Biochemist: An asparagine sits just after a proline in one of the target's loops, with arginines on the neighboring strand. The protein is a bacterial HicA family toxin from a type II toxin-antitoxin system, and the binder is an antibody Fv.

Target sequence: MSAGLPAITGPELIKLLKKDGWEERGNRATHGISLTKTLPNGRTRTTIIPTKSRSLPTGTLKAILSSKQTGLGREGFQELLNRG

Starting Fv: VH: EVQLQESGPSLVKPSQTLSLTCSVTGDSITRYYQSWIRKFPGNKLEYMGYIDSKGGTNYHPSLKSRISITRDTSKNQYYLQLNSVTTEDTATYYCASSGTFVWGAGTTVTVSS VL: DIVLTQSPATLSVTPGDSVSLSCRASQSVYMELHWYQQKSHESPRLLIKYAEELQSGIPSRFSGSGSGTDFTLSINSVETEDFGMYFCQQDNYEPTTFGGGTKLEIK

Predicted starting complex, target first:
């Protein structure tokens, strides 16, 4: 049985990402807070985290976790949650 | 289209310095991290280190005392120097660009008396 | 250093078979895991980047999946040109490391 993604708010996710070396870029984005992380291969990953809703919609969270944004995946997200 | 080509000697004597050149065409070497990777007999790959877009270097800990990676941006080339080689340094050496995932063709270097 | 363990070491198949190759990391590398093919006397060729993204020009019979520590490269209906070595690489942590490889060979 596949477990669904845990629920999380944008502010909670931002907190976890900052603990994983993500940094806030600029003061604001129209659709949320922009975060970036530089990887050892010199590539920069970028995501925008909505801050308006109680919990992120599942589709939005999946897109944030995908290889196109944070690249955490389901398992990487669970590990960040476990670390607190 | 980015292309990389290694050049240098195919035979080096123990205790000497191995020196290789990577010539890059199709883009500036300052755009991506530029790295050296080697494949030992038996197909084991080792990432040796890189020079970043600003000229900073990072080396595999096991090589740190004897490796140097440098570049000449006017020639669009970067270089590997590996000091005090032994027969255990016999390998095929590749240069690679991390941002494009492109590798050179590789050059086989034998360390032998 | 992050250890990548590839299995099986050798996989013997007939063209037309479908196969899966495994790469397991000693700790999470998120989705920073790439798959290469290397044929004799050639340089490695990127097949899949970021665990799941098919590289431009690579046949769609190749696919990748996984995140964290457990990754799979799948080849649907192996063709004769697919025989060779397959390596996984992680670049989430320094130093960048490679798996030991899987040899795909004709039965």
């Amino acid at each position: 049985m596949s477990a669904g993604l845990p629920a999380i708010t944008g502010p909670e996710l931002i907190k976890l990402l900052k603990k994983d070396g993500w940094e806030e870029r600029g003061n604001r984005a129209t659709h949320g807070i922009s975060l970036t992380k530089t990887l050892p291969n010199g590539r920069t990953r970028t995501t925008i985290i909505p801050t308006k809703s109680r919990s992120l919609p599942t589709g939005t969270l999946k897109a944030i976790l995908s290889s196109k944004q944070t690249g955490l995946g389901r398992e990487g997200f669970q590990e960040l949650l476990n670390r607190g | 289209e980015v292309q990389l080509q290694e050049s240098g000697p195919s035979l080096v004597k123990p205790s000497q310095t191995l020196s290789l050149t990577c010539s890059v065409t199709g883009d500036s070497i300052t755009r991506y991290y530029q790295s050296w990777i080697r494949k030992f007999p038996g197909n084991k790959l080792e990432y040796m280190g890189y020079i970043d877009s600003k000229g900073g270097t990072n080396y595999h800990p096991s090589l740190k005392s004897r490796i140097s990676i440098t570049r000449d941006t006017s020639k669009n080339q970067y270089y590997l120097q590996l000091n005090s080689v032994t027969t255990e340094d016999t390998a095929t050496y590749y240069c690679a660009s991390s941002g494009t995932f492109v590798w050179g063709a590789g050059t086989t270097v034998t360390v032998s008396s | 250093d992050i250890v990548l363990t590839q299995s099986p070491a050798t996989l013997s198949v007939t063209p037309g078979d479908s196969v899966s190759l495994s790469c397991r990391a000693s700790q999470s590398v998120y989705m920073e895991l790439h798959w290469y093919q290397q044929k004799s006397h050639e340089s490695p060729r990127l097949l899949i980047k970021y665990a799941e993204e098919l590289q431009s020009g690579i046949p769609s019979r190749f696919s990748g999946s996984g995140s964290g520590t457990d990754f799979t490269l799948s080849i649907n209906s192996v063709e004769t040109e697919d025989f060779g070595m397959y390596f996984c690489q992680q670049d989430n942590y320094e130093p960048t490391t490679f798996g030991g490889g899987t040899k795909l060979e004709i039965k």

How do they meet?

Structural biologist: All the structures here, and every gain, loss or lack of change, are computational estimates rather than measurements. Numbering is sequential along each chain. That asparagine, target N41, meets heavy Y33, heavy S98 and light D91. Light E32 pairs with target R43 and R45, while light Y30, M31, E52 and E53 cover target D20 and the loop from S67 to G73. Each variant is compared with the parent, the best design so far.

Biochemist: What do light Y30R and M31G do together in CDR-L1?

Structural biologist: The pair is predicted to be neutral, so the parent stays. Light Y30 hydrogen-bonds to target D20 and R83. Arginine instead forms salt bridges with D20 and E79, though near the positive K37 and R83. Glycine keeps the backbone hydrogen bond to target G71 but loses methionine's packing. Gains and losses may cancel.

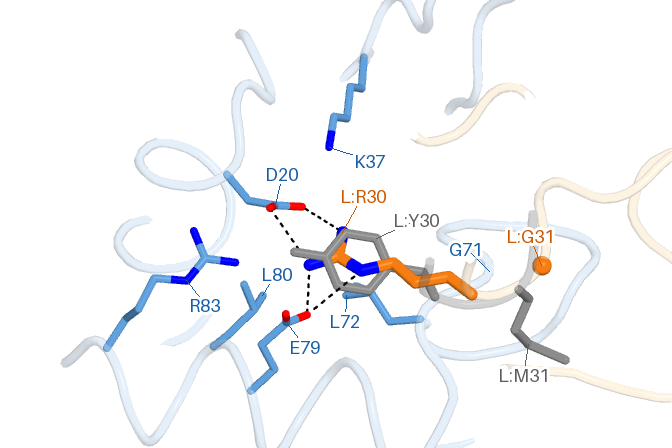
Light Y30R and M31G near target D20, G71 and E79, with old side chains gray, new ones orange and target residues blue. Dashes in these pictures mark polar contacts in a single prediction; the text goes by what most predictions agree on, which may be fewer bonds.

Biochemist: And heavy S98L, in CDR-H3?

Structural biologist: It is expected to hurt. Serine rests against target N41 and hydrogen-bonds to its backbone. Leucine is larger and has no hydroxyl, which may explain why this variant cannot be placed reliably.

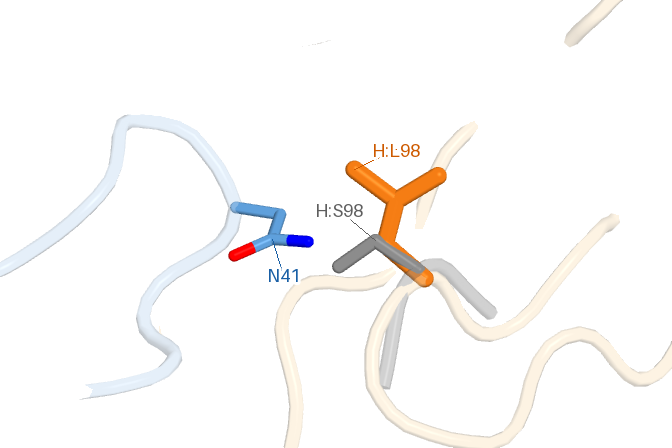
Heavy S98L beside target N41.

Biochemist: How does light M31T fare?

Structural biologist: It is predicted to diminish binding. Methionine lies along target S67, G71, L72 and G73, and a short, branched threonine may fit that loop poorly. The variant's orientation is uncertain, so that is only an inference.

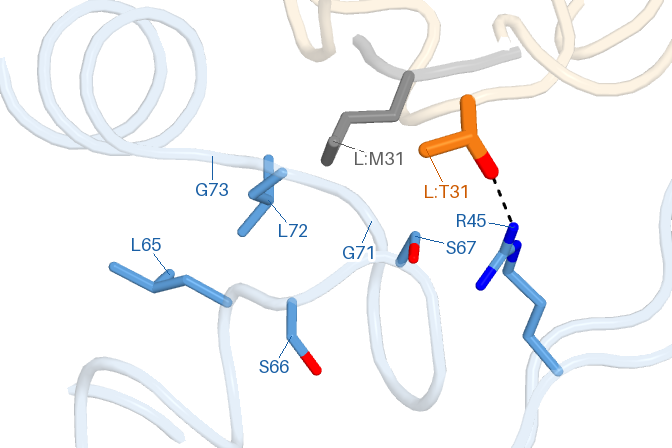
Light M31T near target S67, G71, L72 and G73.

Biochemist: What about light E52T, in CDR-L2?

Structural biologist: That is predicted to be deleterious. Glutamate packs against target S67 and hydrogen-bonds to it. Threonine may be too short to do the same, though there is no dependable model of the complex to check.

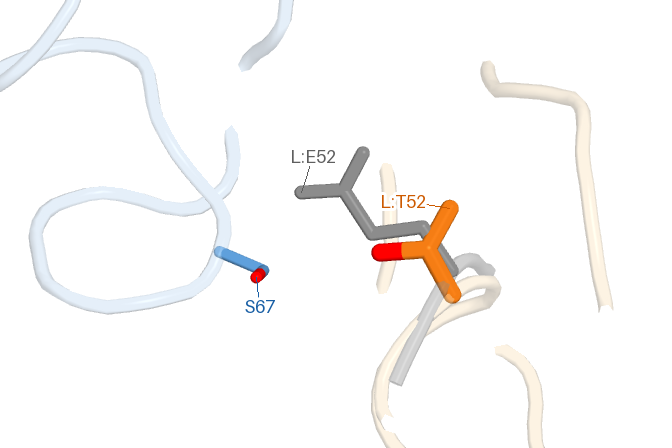
Light E52T beside target S67.

Biochemist: What happens with light Y93H, in CDR-L3?

Structural biologist: It is predicted to be beneficial, and this variant becomes the parent. Tyrosine only grazes target P40, and histidine makes no consistent contact, so the contacts do not explain the gain.

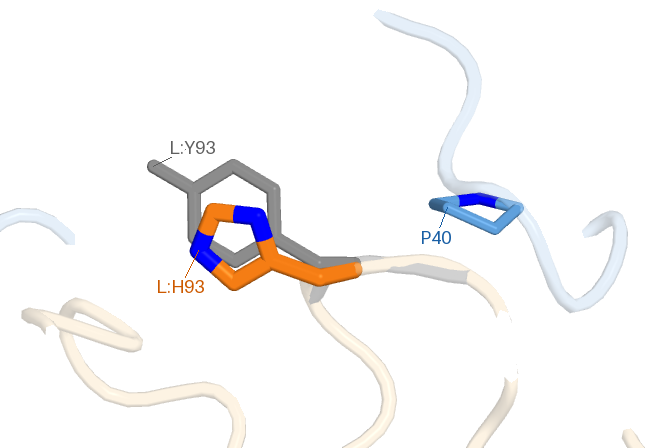
Light Y93H near target P40.

Biochemist: Suppose light Y30T is combined with light Y50F.

Structural biologist: The pair is expected to hurt badly, and we keep the parent. There, light Y30 hydrogen-bonds to target D20 and lies against L72 and G76, while light Y50 hydrogen-bonds to R43. Threonine shortens one side chain and phenylalanine removes the other's hydroxyl. No convincing arrangement emerges, and the blame cannot be divided.

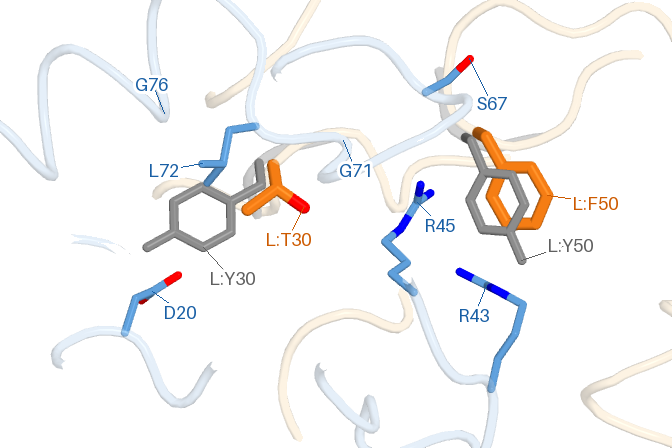
Light Y30T and Y50F near target D20, R43 and L72.

Biochemist: And light Y30R by itself?

Structural biologist: It is predicted to boost binding and is carried forward. Arginine replaces the hydrogen bond to target D20 with salt bridges to D20 and E79, and still packs against L72. That apparently outweighs the nearby positive K37 and R83, and some lost packing by light M31. The earlier neutral pair had both glycine at light 31 and tyrosine at light 93, so either could account for the difference.

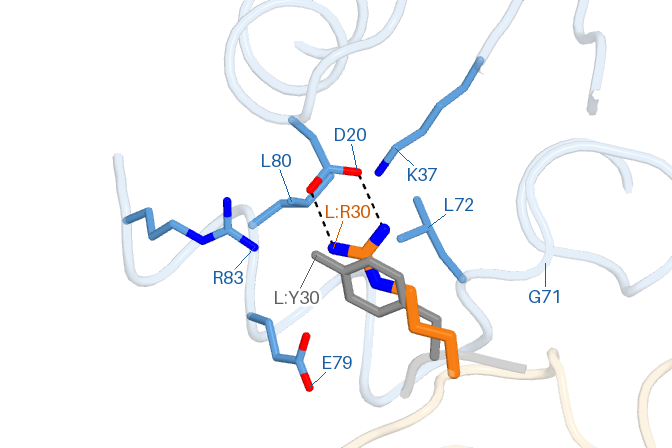
Light Y30R among target D20, K37, L72, E79 and R83.

Biochemist: What does light N92M do in CDR-L3?

Structural biologist: It is predicted to be neutral and is not kept. Asparagine and methionine both just brush target P40. Elsewhere, light H34 gains a hydrogen bond to target R43, while heavy S98 stops packing against N41.

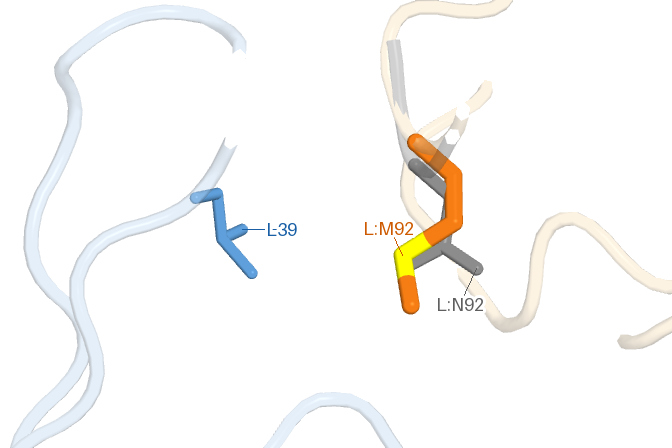
Light N92M near target L39.

Biochemist: How about light N92I with light H93Y?

Structural biologist: Together they are predicted to be deleterious. Both positions remain at the fringe of target P40, so the contacts offer no explanation. Restoring tyrosine undoes an earlier gain, but isoleucine could also contribute.

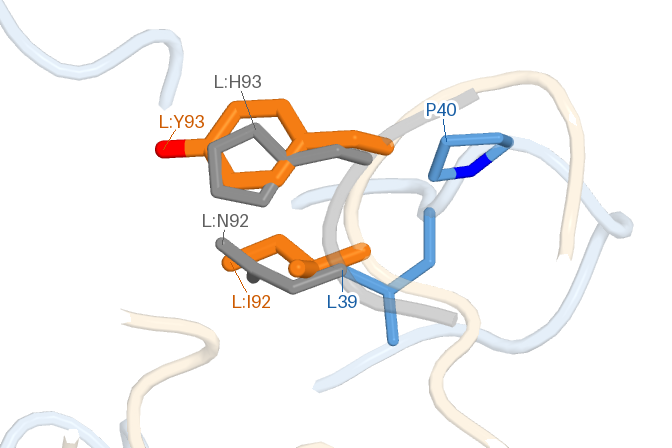
Light N92I and H93Y near target L39 and P40.

Biochemist: What comes of light H34R, in CDR-L1?

Structural biologist: It is expected to hurt. Histidine makes only glancing contact with target R43, whereas arginine puts a positive charge close to it. Repulsion is the likely cost, even though heavy S98 regains its hydrogen bond to the N41 backbone.

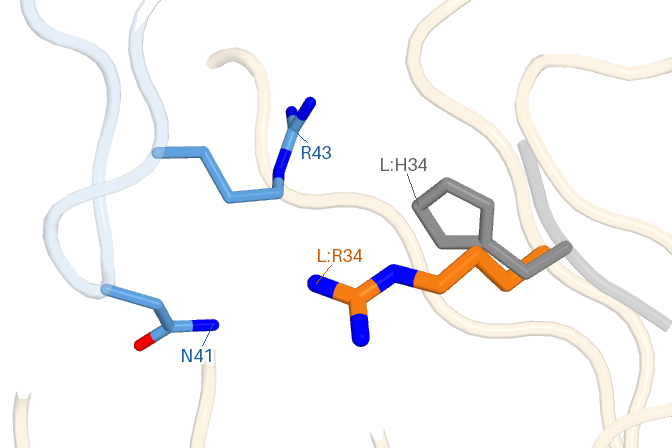
Light H34R near target N41 and R43.

Biochemist: And light E94N, in CDR-L3?

Structural biologist: Predicted binding is essentially unchanged, and the parent stays. Glutamate leans on target P40, which the shorter asparagine hardly reaches. That contact seems to contribute little.

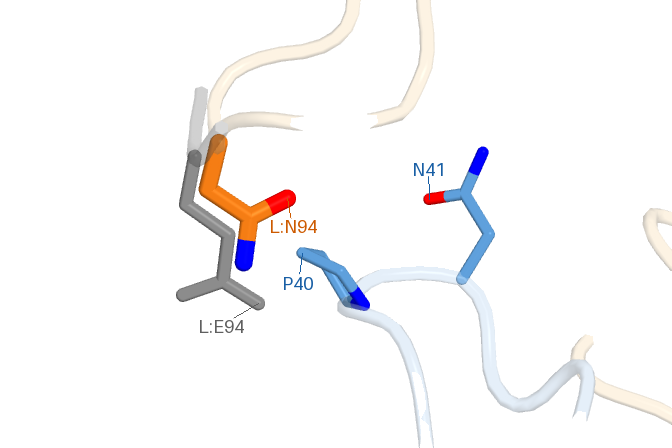
Light E94N near target P40 and N41.

Biochemist: What if light Y50F is paired with light D91I?

Structural biologist: That is predicted to diminish binding. Phenylalanine packs against target R43 and R45 just as tyrosine does in this parent. Isoleucine touches R43 but forfeits aspartate's salt bridge to it and the hydrogen bond to N41. I suspect those polar losses, although neither mutation is seen alone.

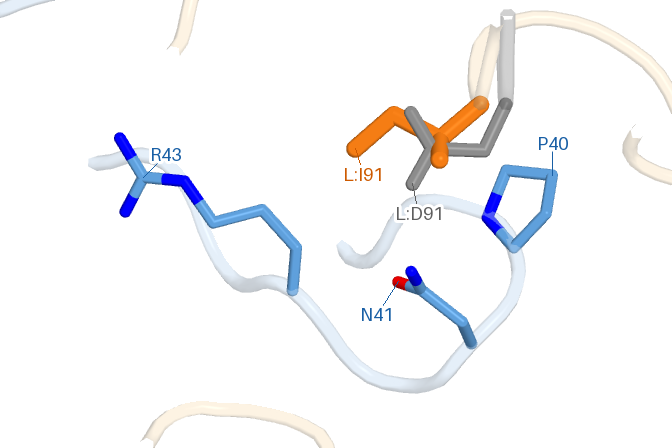
Light D91I near target P40, N41 and R43.

Biochemist: How does light M31D compare?

Structural biologist: It is predicted to be strongly deleterious. Methionine packs against target S67 and G71, with a backbone hydrogen bond to G71. Aspartate is shorter, and its charge would be costly to bury there. That is a plausible reason, but the variant has no trustworthy placement.

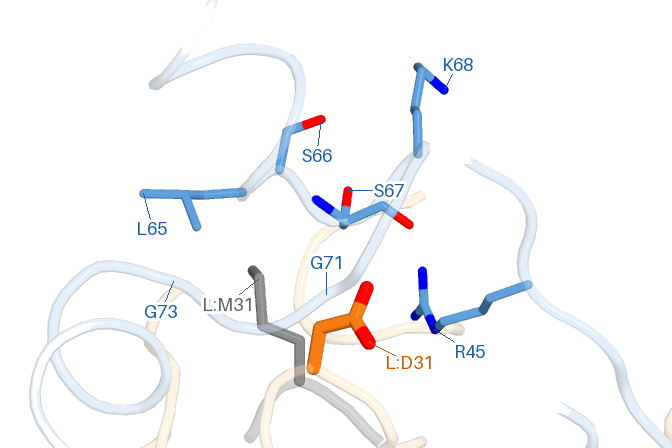
Light M31D, with the variant laid onto the parent's pose, near target S66, S67 and G71.

Biochemist: And light Q89S, in CDR-L3?

Structural biologist: It is predicted to be neutral, so we keep glutamine. Neither side chain engages the target consistently, which fits the lack of effect.

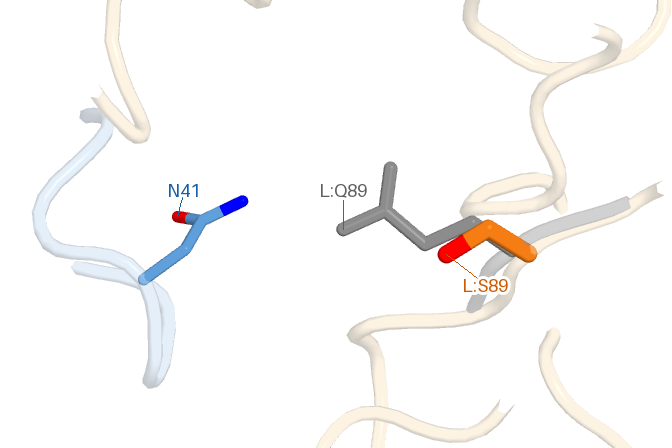
Light Q89S with target N41.

Biochemist: What about heavy Y33Q, in CDR-H1, together with light N92M?

Structural biologist: The combination is expected to help and becomes the parent. Heavy Y33 lies against target N41 and G42, but glutamine makes no lasting contact. Light M92 now packs against target L39 and P40 and forms a backbone-to-backbone hydrogen bond with N41. Light M31 extends its packing to S66, L72 and G73, while light D91 loses its salt bridge to R43.

Biochemist: Yet light N92M alone is predicted to be neutral on the same parent.

Structural biologist: So the gain seems to need heavy Y33Q, by itself or in partnership. Removing the ring may let the target loop settle against CDR-L3.

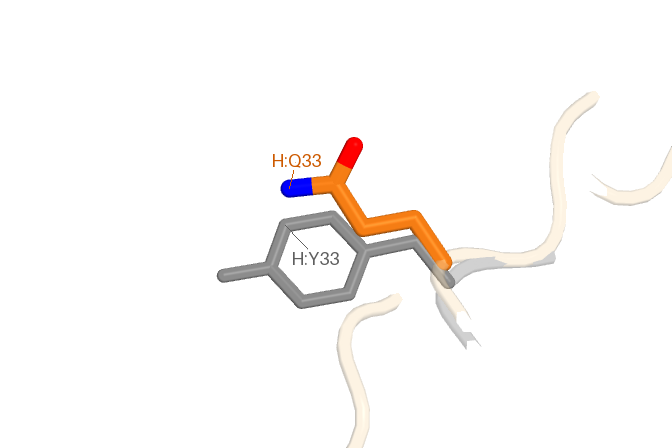
Heavy Y33Q, with the old binder laid onto the new pose and no target residue close enough to be drawn.

Biochemist: What does light Y50E do?

Structural biologist: It is predicted to be neutral and is not adopted. Tyrosine's hydrogen bond and packing with target R43 give way to salt bridges with R43 and R45. Light D91 also recovers its bridge to R43. The cost of stripping water from those charges may offset their attraction.

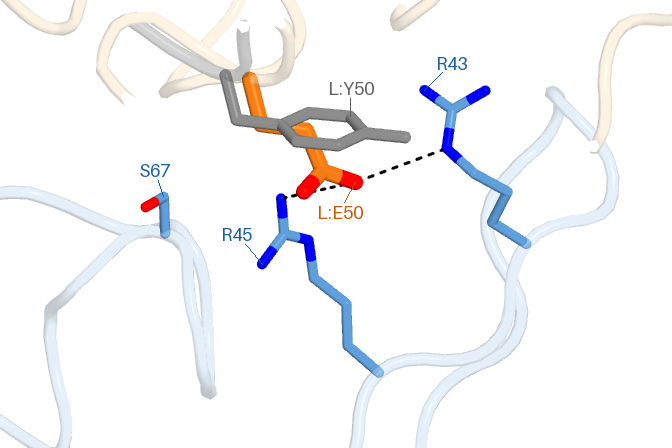
Light Y50E near target R43, R45 and S67.

Biochemist: And light Y50M?

Structural biologist: Little change in binding is expected, so tyrosine stays. Methionine keeps the packing against target R43 without the hydrogen bond, and light D91 again pairs with R43. In this parent, the hydroxyl appears dispensable.

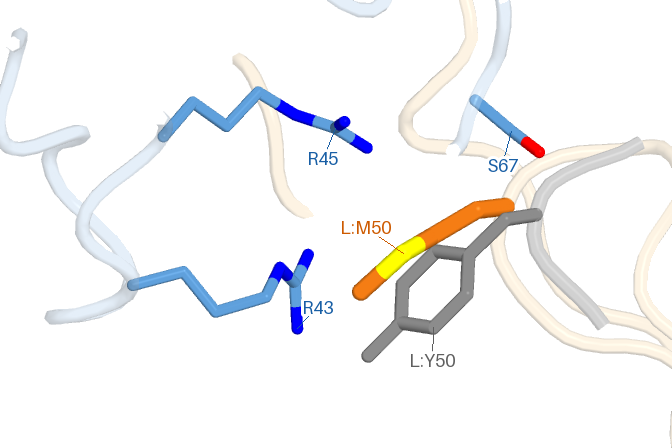
Light Y50M near target R43, R45 and S67.

Biochemist: What happens with light M92W?

Structural biologist: It is predicted to diminish binding sharply, and methionine is retained. Tryptophan still packs against target L39 and P40, but the backbone hydrogen bond to N41 disappears. Its rigid bulk may hold the backbones apart.

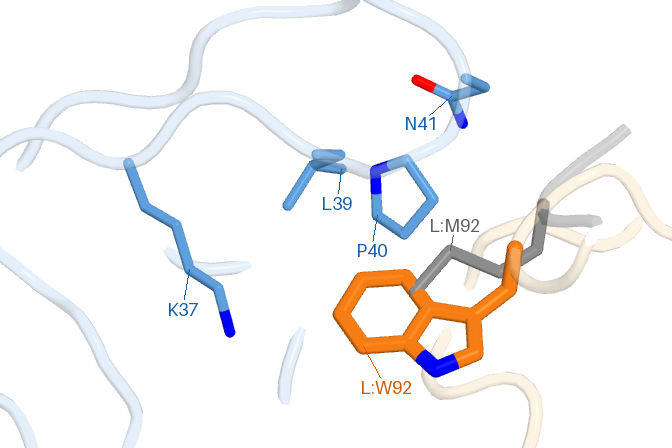
Light M92W near target L39, P40 and N41.

Biochemist: Which design comes out best overall?

Structural biologist: The one carrying heavy Y33Q and light Y30R, N92M and Y93H. It is predicted to be far better than the start, with moderate confidence in the modelled interface.

Final Fv: VH: EVQLQESGPSLVKPSQTLSLTCSVTGDSITRYQQSWIRKFPGNKLEYMGYIDSKGGTNYHPSLKSRISITRDTSKNQYYLQLNSVTTEDTATYYCASSGTFVWGAGTTVTVSS VL: DIVLTQSPATLSVTPGDSVSLSCRASQSVRMELHWYQQKSHESPRLLIKYAEELQSGIPSRFSGSGSGTDFTLSINSVETEDFGMYFCQQDMHEPTTFGGGTKLEIK

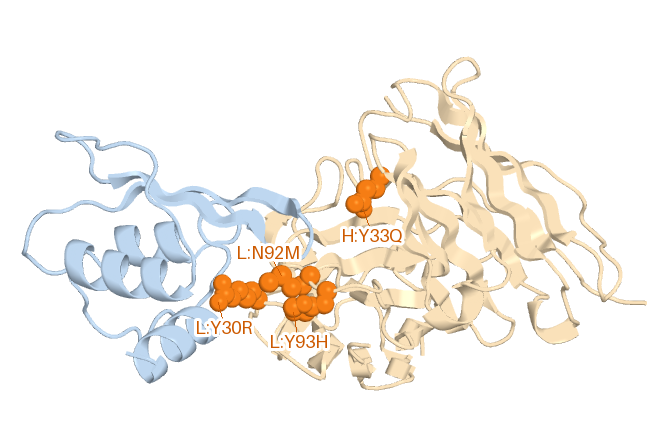
The final complex, with the target pale blue, the binder pale orange and side chains that differ from the start as orange spheres.

Biochemist: So what does this target want from a binder?

Structural biologist: The predictions favor an interface carried by the light chain. They favor arginine at light 30 facing target D20, and a long, flexible, nonpolar methionine at light 31 along the S66 to G73 loop. Methionine at light 92, accompanied by glutamine at heavy 33, covers target L39 and P40 while its backbone bonds to N41. Histidine is preferred to tyrosine at light 93, for unclear reasons.

They also favor keeping glutamate at light 52 for target S67, serine at heavy 98 and probably aspartate at light 91. Light E32 and E53 pair with target R45 and K68, and framework light S67 hydrogen-bonds to target E75, though none of these is varied. Light 50 accepts tyrosine, glutamate or methionine, and light 89 and 94 tolerate serine and asparagine, respectively. The changes to avoid are arginine at light 34 beside target R43, threonine or especially aspartate at light 31, threonine at light 52, leucine at heavy 98 and tryptophan at light 92.